# Substitutions in a minibinder against ribonuclease VapC

The target is ribonuclease VapC from Thermoproteaceae.

Target sequence: MTCFVLDASAFIHGRDLRIFQGELYTTREVVEELRDPRAQAAVEVLGVRVEEVDERKVRELVKRFTGLSPADASALALALERGCVLVTDDGRLAAAARRLGVRVEGVFYRGRRPDR

Starting binder sequence: GLQMMKDTAKRKAADPIYQGHPAFQRLLKSFIAMIEFLEDLERKGRLTQEFRDLATMLFERVLARAKALQ

A model of the two together, with the target as the first chain:
Amino acid sequence: MTCFVLDASAFIHGRDLRIFQGELYTTREVVEELRDPRAQAAVEVLGVRVEEVDERKVRELVKRFTGLSPADASALALALERGCVLVTDDGRLAAAARRLGVRVEGVFYRGRRPDR
Amino acid sequence: GLQMMKDTAKRKAADPIYQGHPAFQRLLKSFIAMIEFLEDLERKGRLTQEFRDLATMLFERVLARAKALQ
Repeated sequence: MTCFVLDASAFIHGRDLRIFQGELYTTREVVEELRDPRAQAAVEVLGVRVEEVDERKVRELVKRFTGLSPADASALALALERGCVLVTDDGRLAAAARRLGVRVEGVFYRGRRPDR
Repeated sequence: GLQMMKDTAKRKAADPIYQGHPAFQRLLKSFIAMIEFLEDLERKGRLTQEFRDLATMLFERVLARAKALQ
């Protein structure tokens, strides 16, 4: 059974999150960083589970990977802890995740547009 | 469009059938807030088709949840 951890970018691009077939998770830090009604509606309507993560792990990741916000680090920590796929369009977060062996998928299903 | 979806959600929030379902009430409140945010973007000329599609998709799930609670 595949699980997915959603970072903030997953909620703000208007993509149909139902394409991620499995359990949908995010973190308290991501939700608190998002003050966007679109994200809050998506969490409630789609049944995204909001999970707690070890604050010490979040701080370690922020220290280790320059440019990660605490919210980004919390999503990475949860994905690492649970063995979930991390969903993000953030290049720095994706790179950090890949260095730790966390599988990454982008929010935009198709990465290429044929018009150029 | 957005007005119809908002009015429908407000009607369901007020409907006695759904008064005993706090999770659904919270869902309706969040959905309405999103629609109001999107209406503001529309007024400013910043509403994209992607967000119209998001609203429609979420609305369909709101309707499905309401039907399941009947």

All structures and binding effects described here are predicted by computation, and none has been measured in a laboratory.

## Step 1: L54->E

Binder L54 lies in helix 3, and its contacts are unknown because the starting design cannot be placed reliably on the target. Substitution by glutamate is predicted to impair binding. The variant's placement is also uncertain, so no contact explains the result, and the starting design is retained.

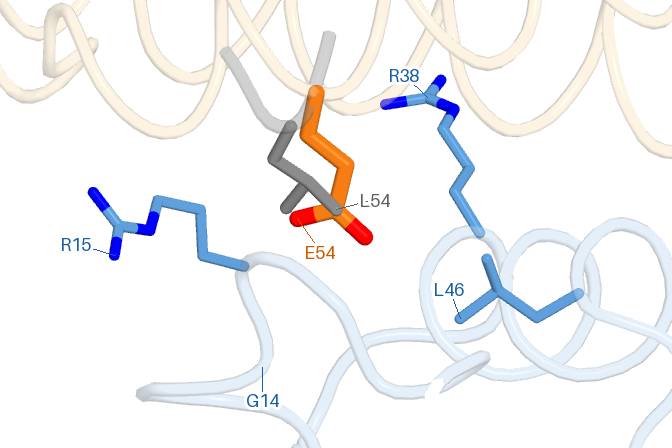
L54->E near target G14, R15, R38 and L46, with the old side chain in gray, the new one in orange and target residues in blue. These views use one predicted model apiece and draw its polar contacts as dashes; some don't hold up in repeat predictions, and the text doesn't count them.

## Step 2: R61->V

Binder R61, also in helix 3 and without known contacts, becomes valine. The result is a predicted gain, and this variant becomes the best design so far. The binder now takes a defined position, with V61 against target R18 and V45. A compact nonpolar group probably suits V45, whereas the former arginine may have been repelled by R18.

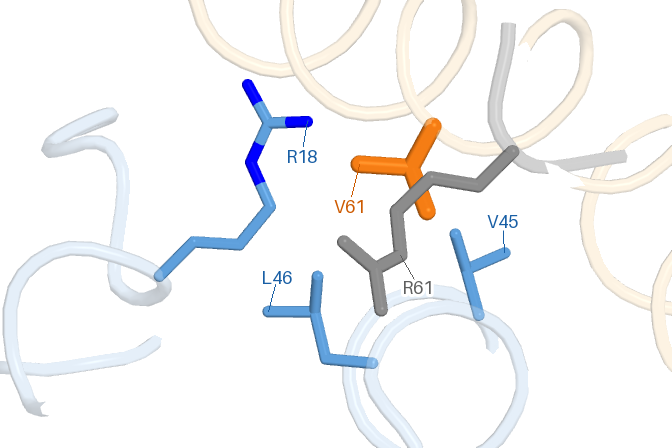
R61->V with target R18, V45 and L46.

## Step 3: L41->V

In binder helix 2, L41 just grazes target R38. Shortening it to valine is expected to hurt, so leucine stays. V41 makes no lasting contact with the target. The lost contact is marginal, and valine's lower preference for helices may also matter.

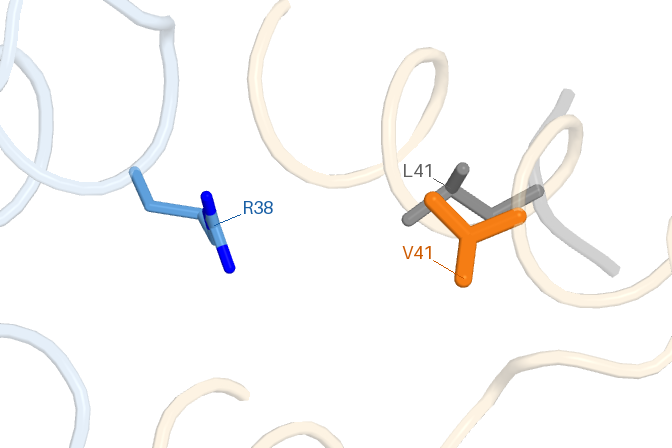
L41->V beside target R38.

## Step 4: M34->I/E50->Q/L54->T

Binder M34 in helix 2 rests on target P37, R38 and A41. In helix 3, binder L54 meets target G14, which binder E50 only brushes. Making M34 isoleucine, E50 glutamine and L54 threonine brings a large predicted loss, and the set is dropped.

The binder no longer has a dependable placement. Isoleucine and threonine branch close to the backbone and may not reach as far as the residues they replace, but the individual effects cannot be separated.

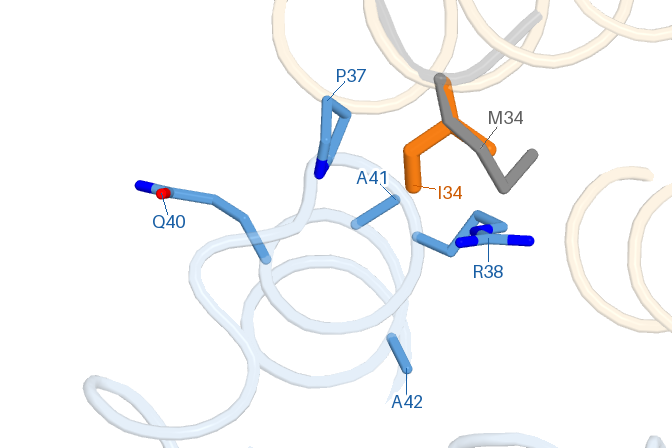
M34->I, with the variant laid onto the earlier design's pose, among target P37, R38, Q40, A41 and A42.

## Step 5: S30->F

The small S30 of binder helix 2 sits against target E44. With phenylalanine there, the binder is predicted to bind much more weakly, and serine is kept. No reliable complex emerges. A rigid, nonpolar ring is probably a poor neighbor for the target's carboxylate and may crowd the site.

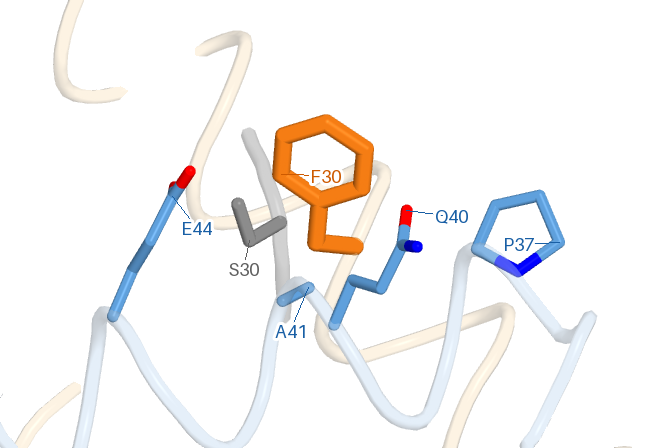
S30->F with target P37, Q40, A41 and E44.

## Step 6: F37->Q

Binder F37 in helix 2 covers target P37 and R38. Glutamine in its place is inferior by the score and is not adopted. Q37 touches both residues and adds a hydrogen bond to R38. That bond apparently does not make up for an aromatic face lying against proline and the long arginine side chain.

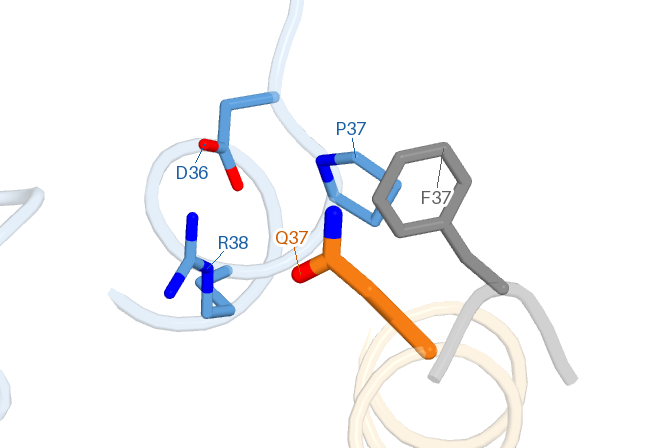
F37->Q with target D36, P37 and R38.

## Step 7: F51->W

Binder F51 in helix 3 contacts target I12 and R38. Enlarging it to tryptophan leaves predicted binding about the same, so the best design so far stands. W51 keeps both contacts and extends to target H13 and G14. However, binder M34 loses target P37, and binder L58 loses target A41 and A42. The added surface seems to be offset by poorer seating elsewhere.

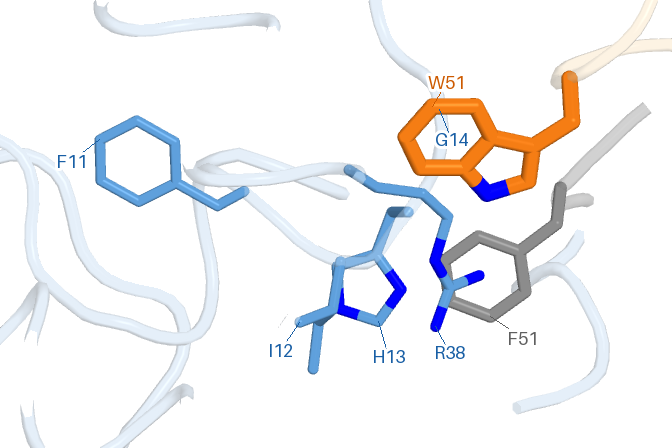
F51->W with target F11, I12, H13, G14 and R38.

## Step 8: M57->E

Binder M57 in helix 3 lies against target D16 and L46. Glutamate here is predicted to impair binding severely and is discarded. The variant has no trustworthy position on the target. A plausible cause is that the new negative charge repels D16 while offering little to the nonpolar L46.

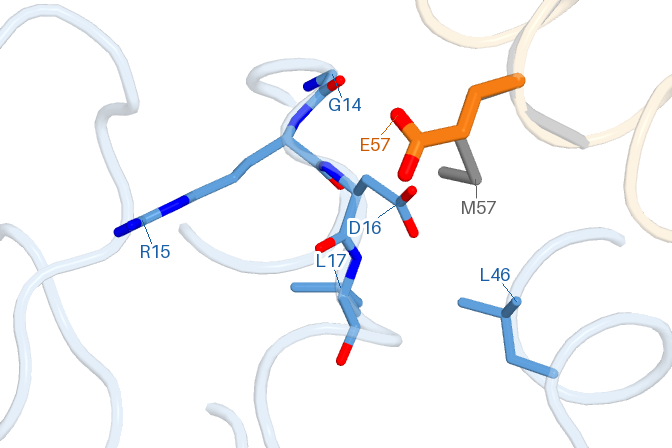
M57->E, with the variant laid onto the earlier design's pose, near target G14, R15, D16, L17 and L46.

## Step 9: F51->Y/M57->Y/E60->R

In binder helix 3, tyrosines replace F51, which meets target I12 and R38, and M57, which meets target D16 and L46. Arginine replaces binder E60, which lightly touches target R18. The combination is expected to hurt and is not carried forward.

The modelled complex becomes uncertain. Placing a positive charge near target R18 is one possible liability, although either tyrosine could contribute.

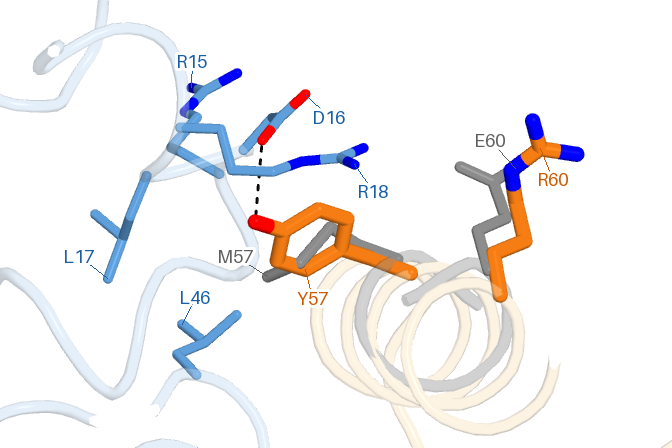
M57->Y/E60->R with target R15, D16, L17, R18 and L46.

## Step 10: F31->M

Binder F31 in helix 2 makes only glancing contact with target A41 and V45. Methionine produces a large predicted loss, so phenylalanine remains. The binder's placement is now unresolved, which such light contacts hardly explain. The ring may brace the binder's own helices in the arrangement that fits the target.

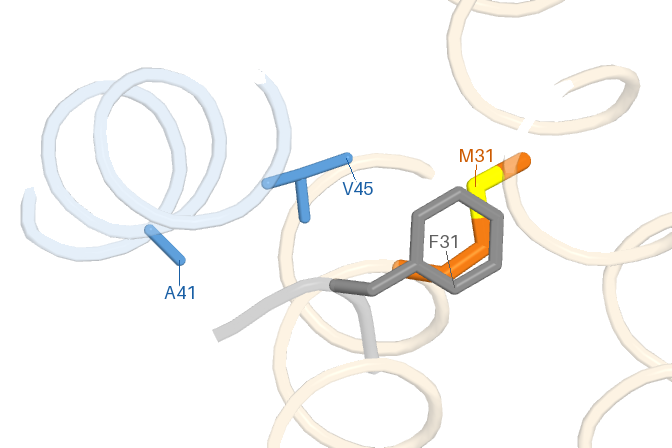
F31->M beside target A41 and V45.

## Step 11: L27->W

Binder L27 in helix 2 leans on target E44 and V45. The tryptophan variant is predicted to bind far more weakly and is set aside. It finds no well-defined position, perhaps because the bulky indole keeps helix 2 from approaching the target helix.

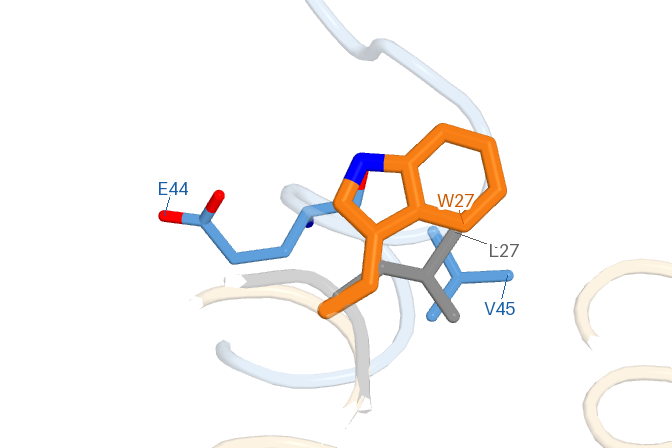
L27->W beside target E44 and V45.

## Step 12: F51->D

Aspartate replaces binder F51, the helix 3 ring that touches target I12 and R38. This is a large predicted gain, and the substitution joins V61 in the best design so far.

D51 forms a salt bridge with target R38. The contact with I12 disappears, as does that between binder L54 and target G14. Since the larger tryptophan brings no net benefit, pairing with the arginine's charge appears to matter more here than covering surface.

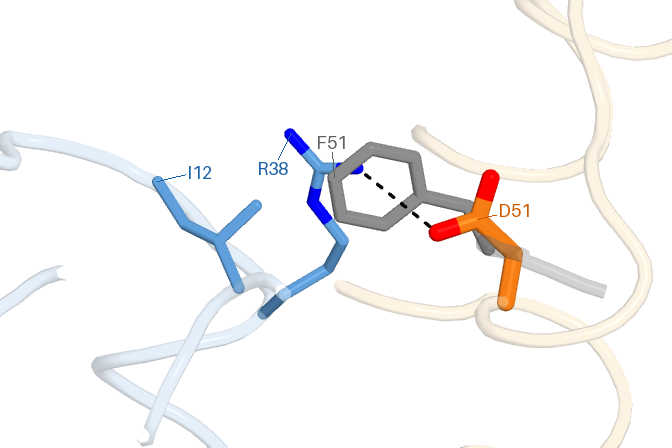
F51->D with target I12 and R38.

## Step 13: L27->Q

Binder L27, still against target E44 and V45, becomes glutamine. Predicted binding is essentially unchanged, and the substitution is not taken up. Q27 holds the same contacts, while binder R26 gains contact and a salt bridge with E44. The position seems to accept a polar side chain of moderate size, suggesting that tryptophan's difficulty is bulk.

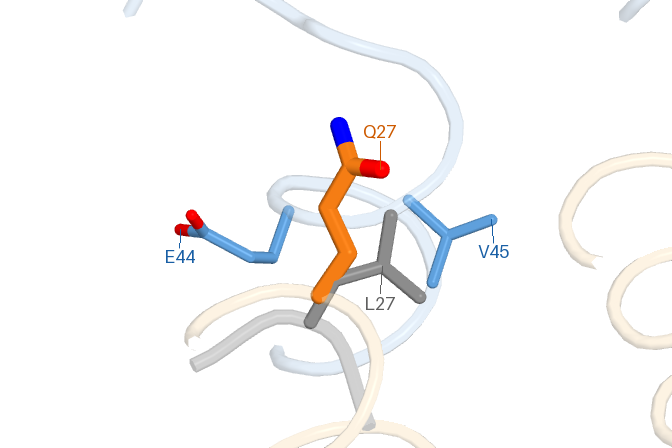
L27->Q beside target E44 and V45.

## Step 14: S30->N

Asparagine replaces binder S30, next to target E44. The effect on predicted binding is about neutral, and the best design so far is unaltered. N30 still touches E44, and binder R26 again gains a salt bridge to that glutamate. A modest polar group evidently fits, while the extra bridge does not guarantee a gain.

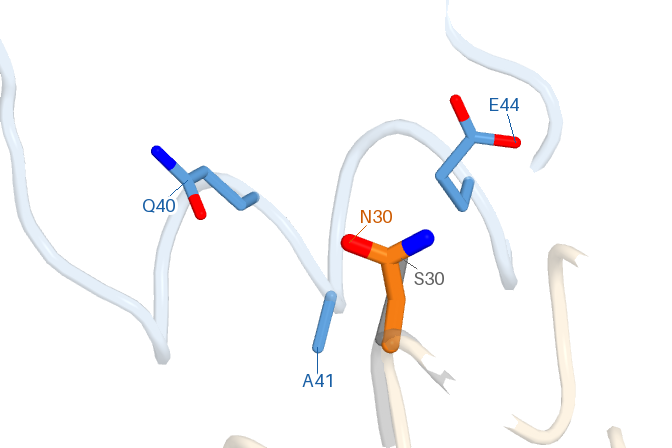
S30->N with target Q40, A41 and E44.

## Step 15: M57->E

In the design carrying D51, binder M57 contacts target D16, R18 and L46. Glutamate in this background is predicted to impair binding, so methionine is retained.

This time the complex is defined. E57 forms a salt bridge with target R18 and hydrogen bonds to the backbone of target L17 and R18. It also sits close to the negative D16 and loses L46. Repulsion and the missing nonpolar contact probably outweigh the new bonds, consistent with step 8.

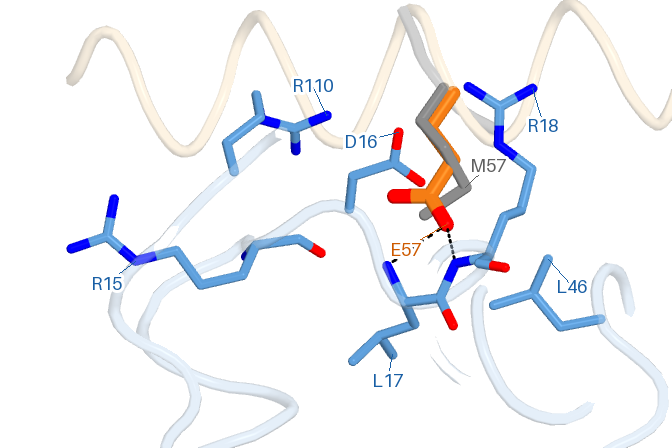
M57->E with target R15, D16, L17, R18, L46 and R110.

## Step 16: L27->A/S30->K/D53->N

In binder helix 2, alanine replaces L27, which contacts target E44 and V45, and lysine replaces S30, which contacts E44. In helix 3, asparagine replaces binder D53, which skims target R15 and R110. Together they are predicted to improve binding, and all three enter the best design so far.

A27 preserves leucine's contacts, K30 stretches along target Q40, A41 and E44, and N53 has no persistent partner on the target. Binder R26 gains a salt bridge with E44, and binder R65 a hydrogen bond to its backbone. Binder L54 regains target G14, while binder M57 loses target L46. A small residue beside a flexible, positive one may seat helix 2 better around the acidic E44, but no single substitution can be credited.

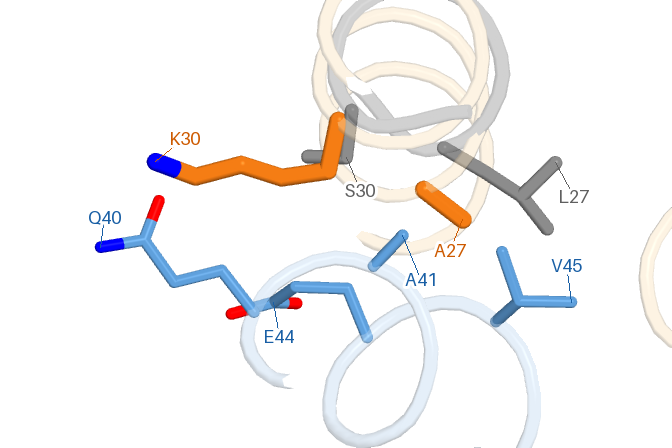
L27->A/S30->K with target Q40, A41, E44 and V45.

## Step 17: D51->Y

Binder D51, the helix 3 salt-bridge partner of target R38, becomes tyrosine. The variant is predicted to bind more weakly, so aspartate stays. Y51 lies against R38 and hydrogen bonds to it, and binder K30 gains a hydrogen bond to target Q40. These interactions apparently cannot replace the charge pair.

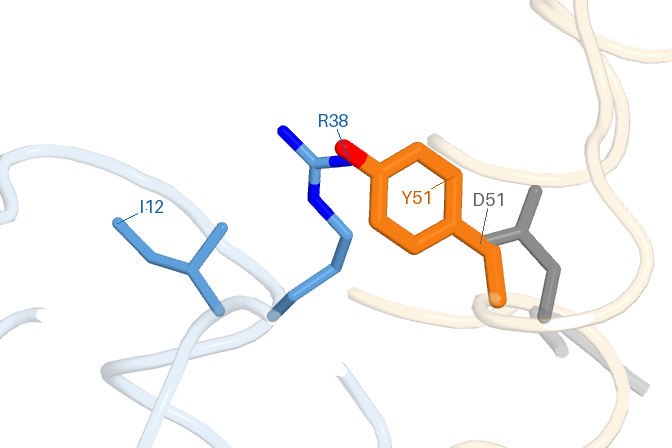
D51->Y with target I12 and R38.

## The resulting design

The best design overall comes from step 16 and carries L27->A/S30->K/F51->D/D53->N/R61->V. It is predicted to bind far more tightly than the start, and its interface is modelled with confidence.

Final binder sequence: GLQMMKDTAKRKAADPIYQGHPAFQRALKKFIAMIEFLEDLERKGRLTQEDRNLATMLFEVVLARAKALQ

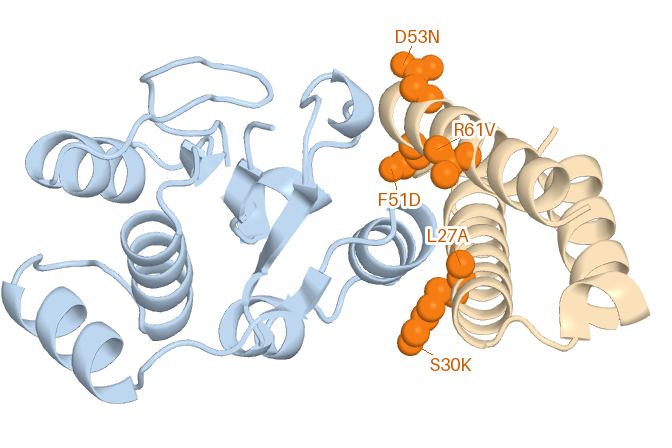
The whole final complex, with the target in pale blue, the binder in pale orange and the side chains that differ from the start as orange spheres.

## What this target wants from a binder

The predictions favor a nonpolar center laid along the target helix from P37 to L46. Binder M34, F37 and L38 gather at the end bearing target P37 and R38. Binder F31, L58, V61 and V62 surround target V45, with L58 also reaching target A41, A42 and L46. Phenylalanine is preferred at binder positions 31 and 37, valine at 61, leucine at 41 and 54, and methionine at 57.

Around this center, the predictions favor complementary charges. The clearest case is aspartate at binder position 51, facing target R38. Binder E60 pairs with target R18 and binder R26 with target E44, while binder R65 hydrogen bonds to the backbone of target E44 and V45, although none of these three is tested alone. Binder position 27 accepts small or medium side chains, and position 30 accepts polar or positive ones.

The predictions disfavor bulky rings at binder positions 27 and 30, arginine at 61, and glutamate at 57 beside target D16. They also argue against trading the aromatic contact at binder position 37, or the salt bridge at 51, for a hydrogen bond.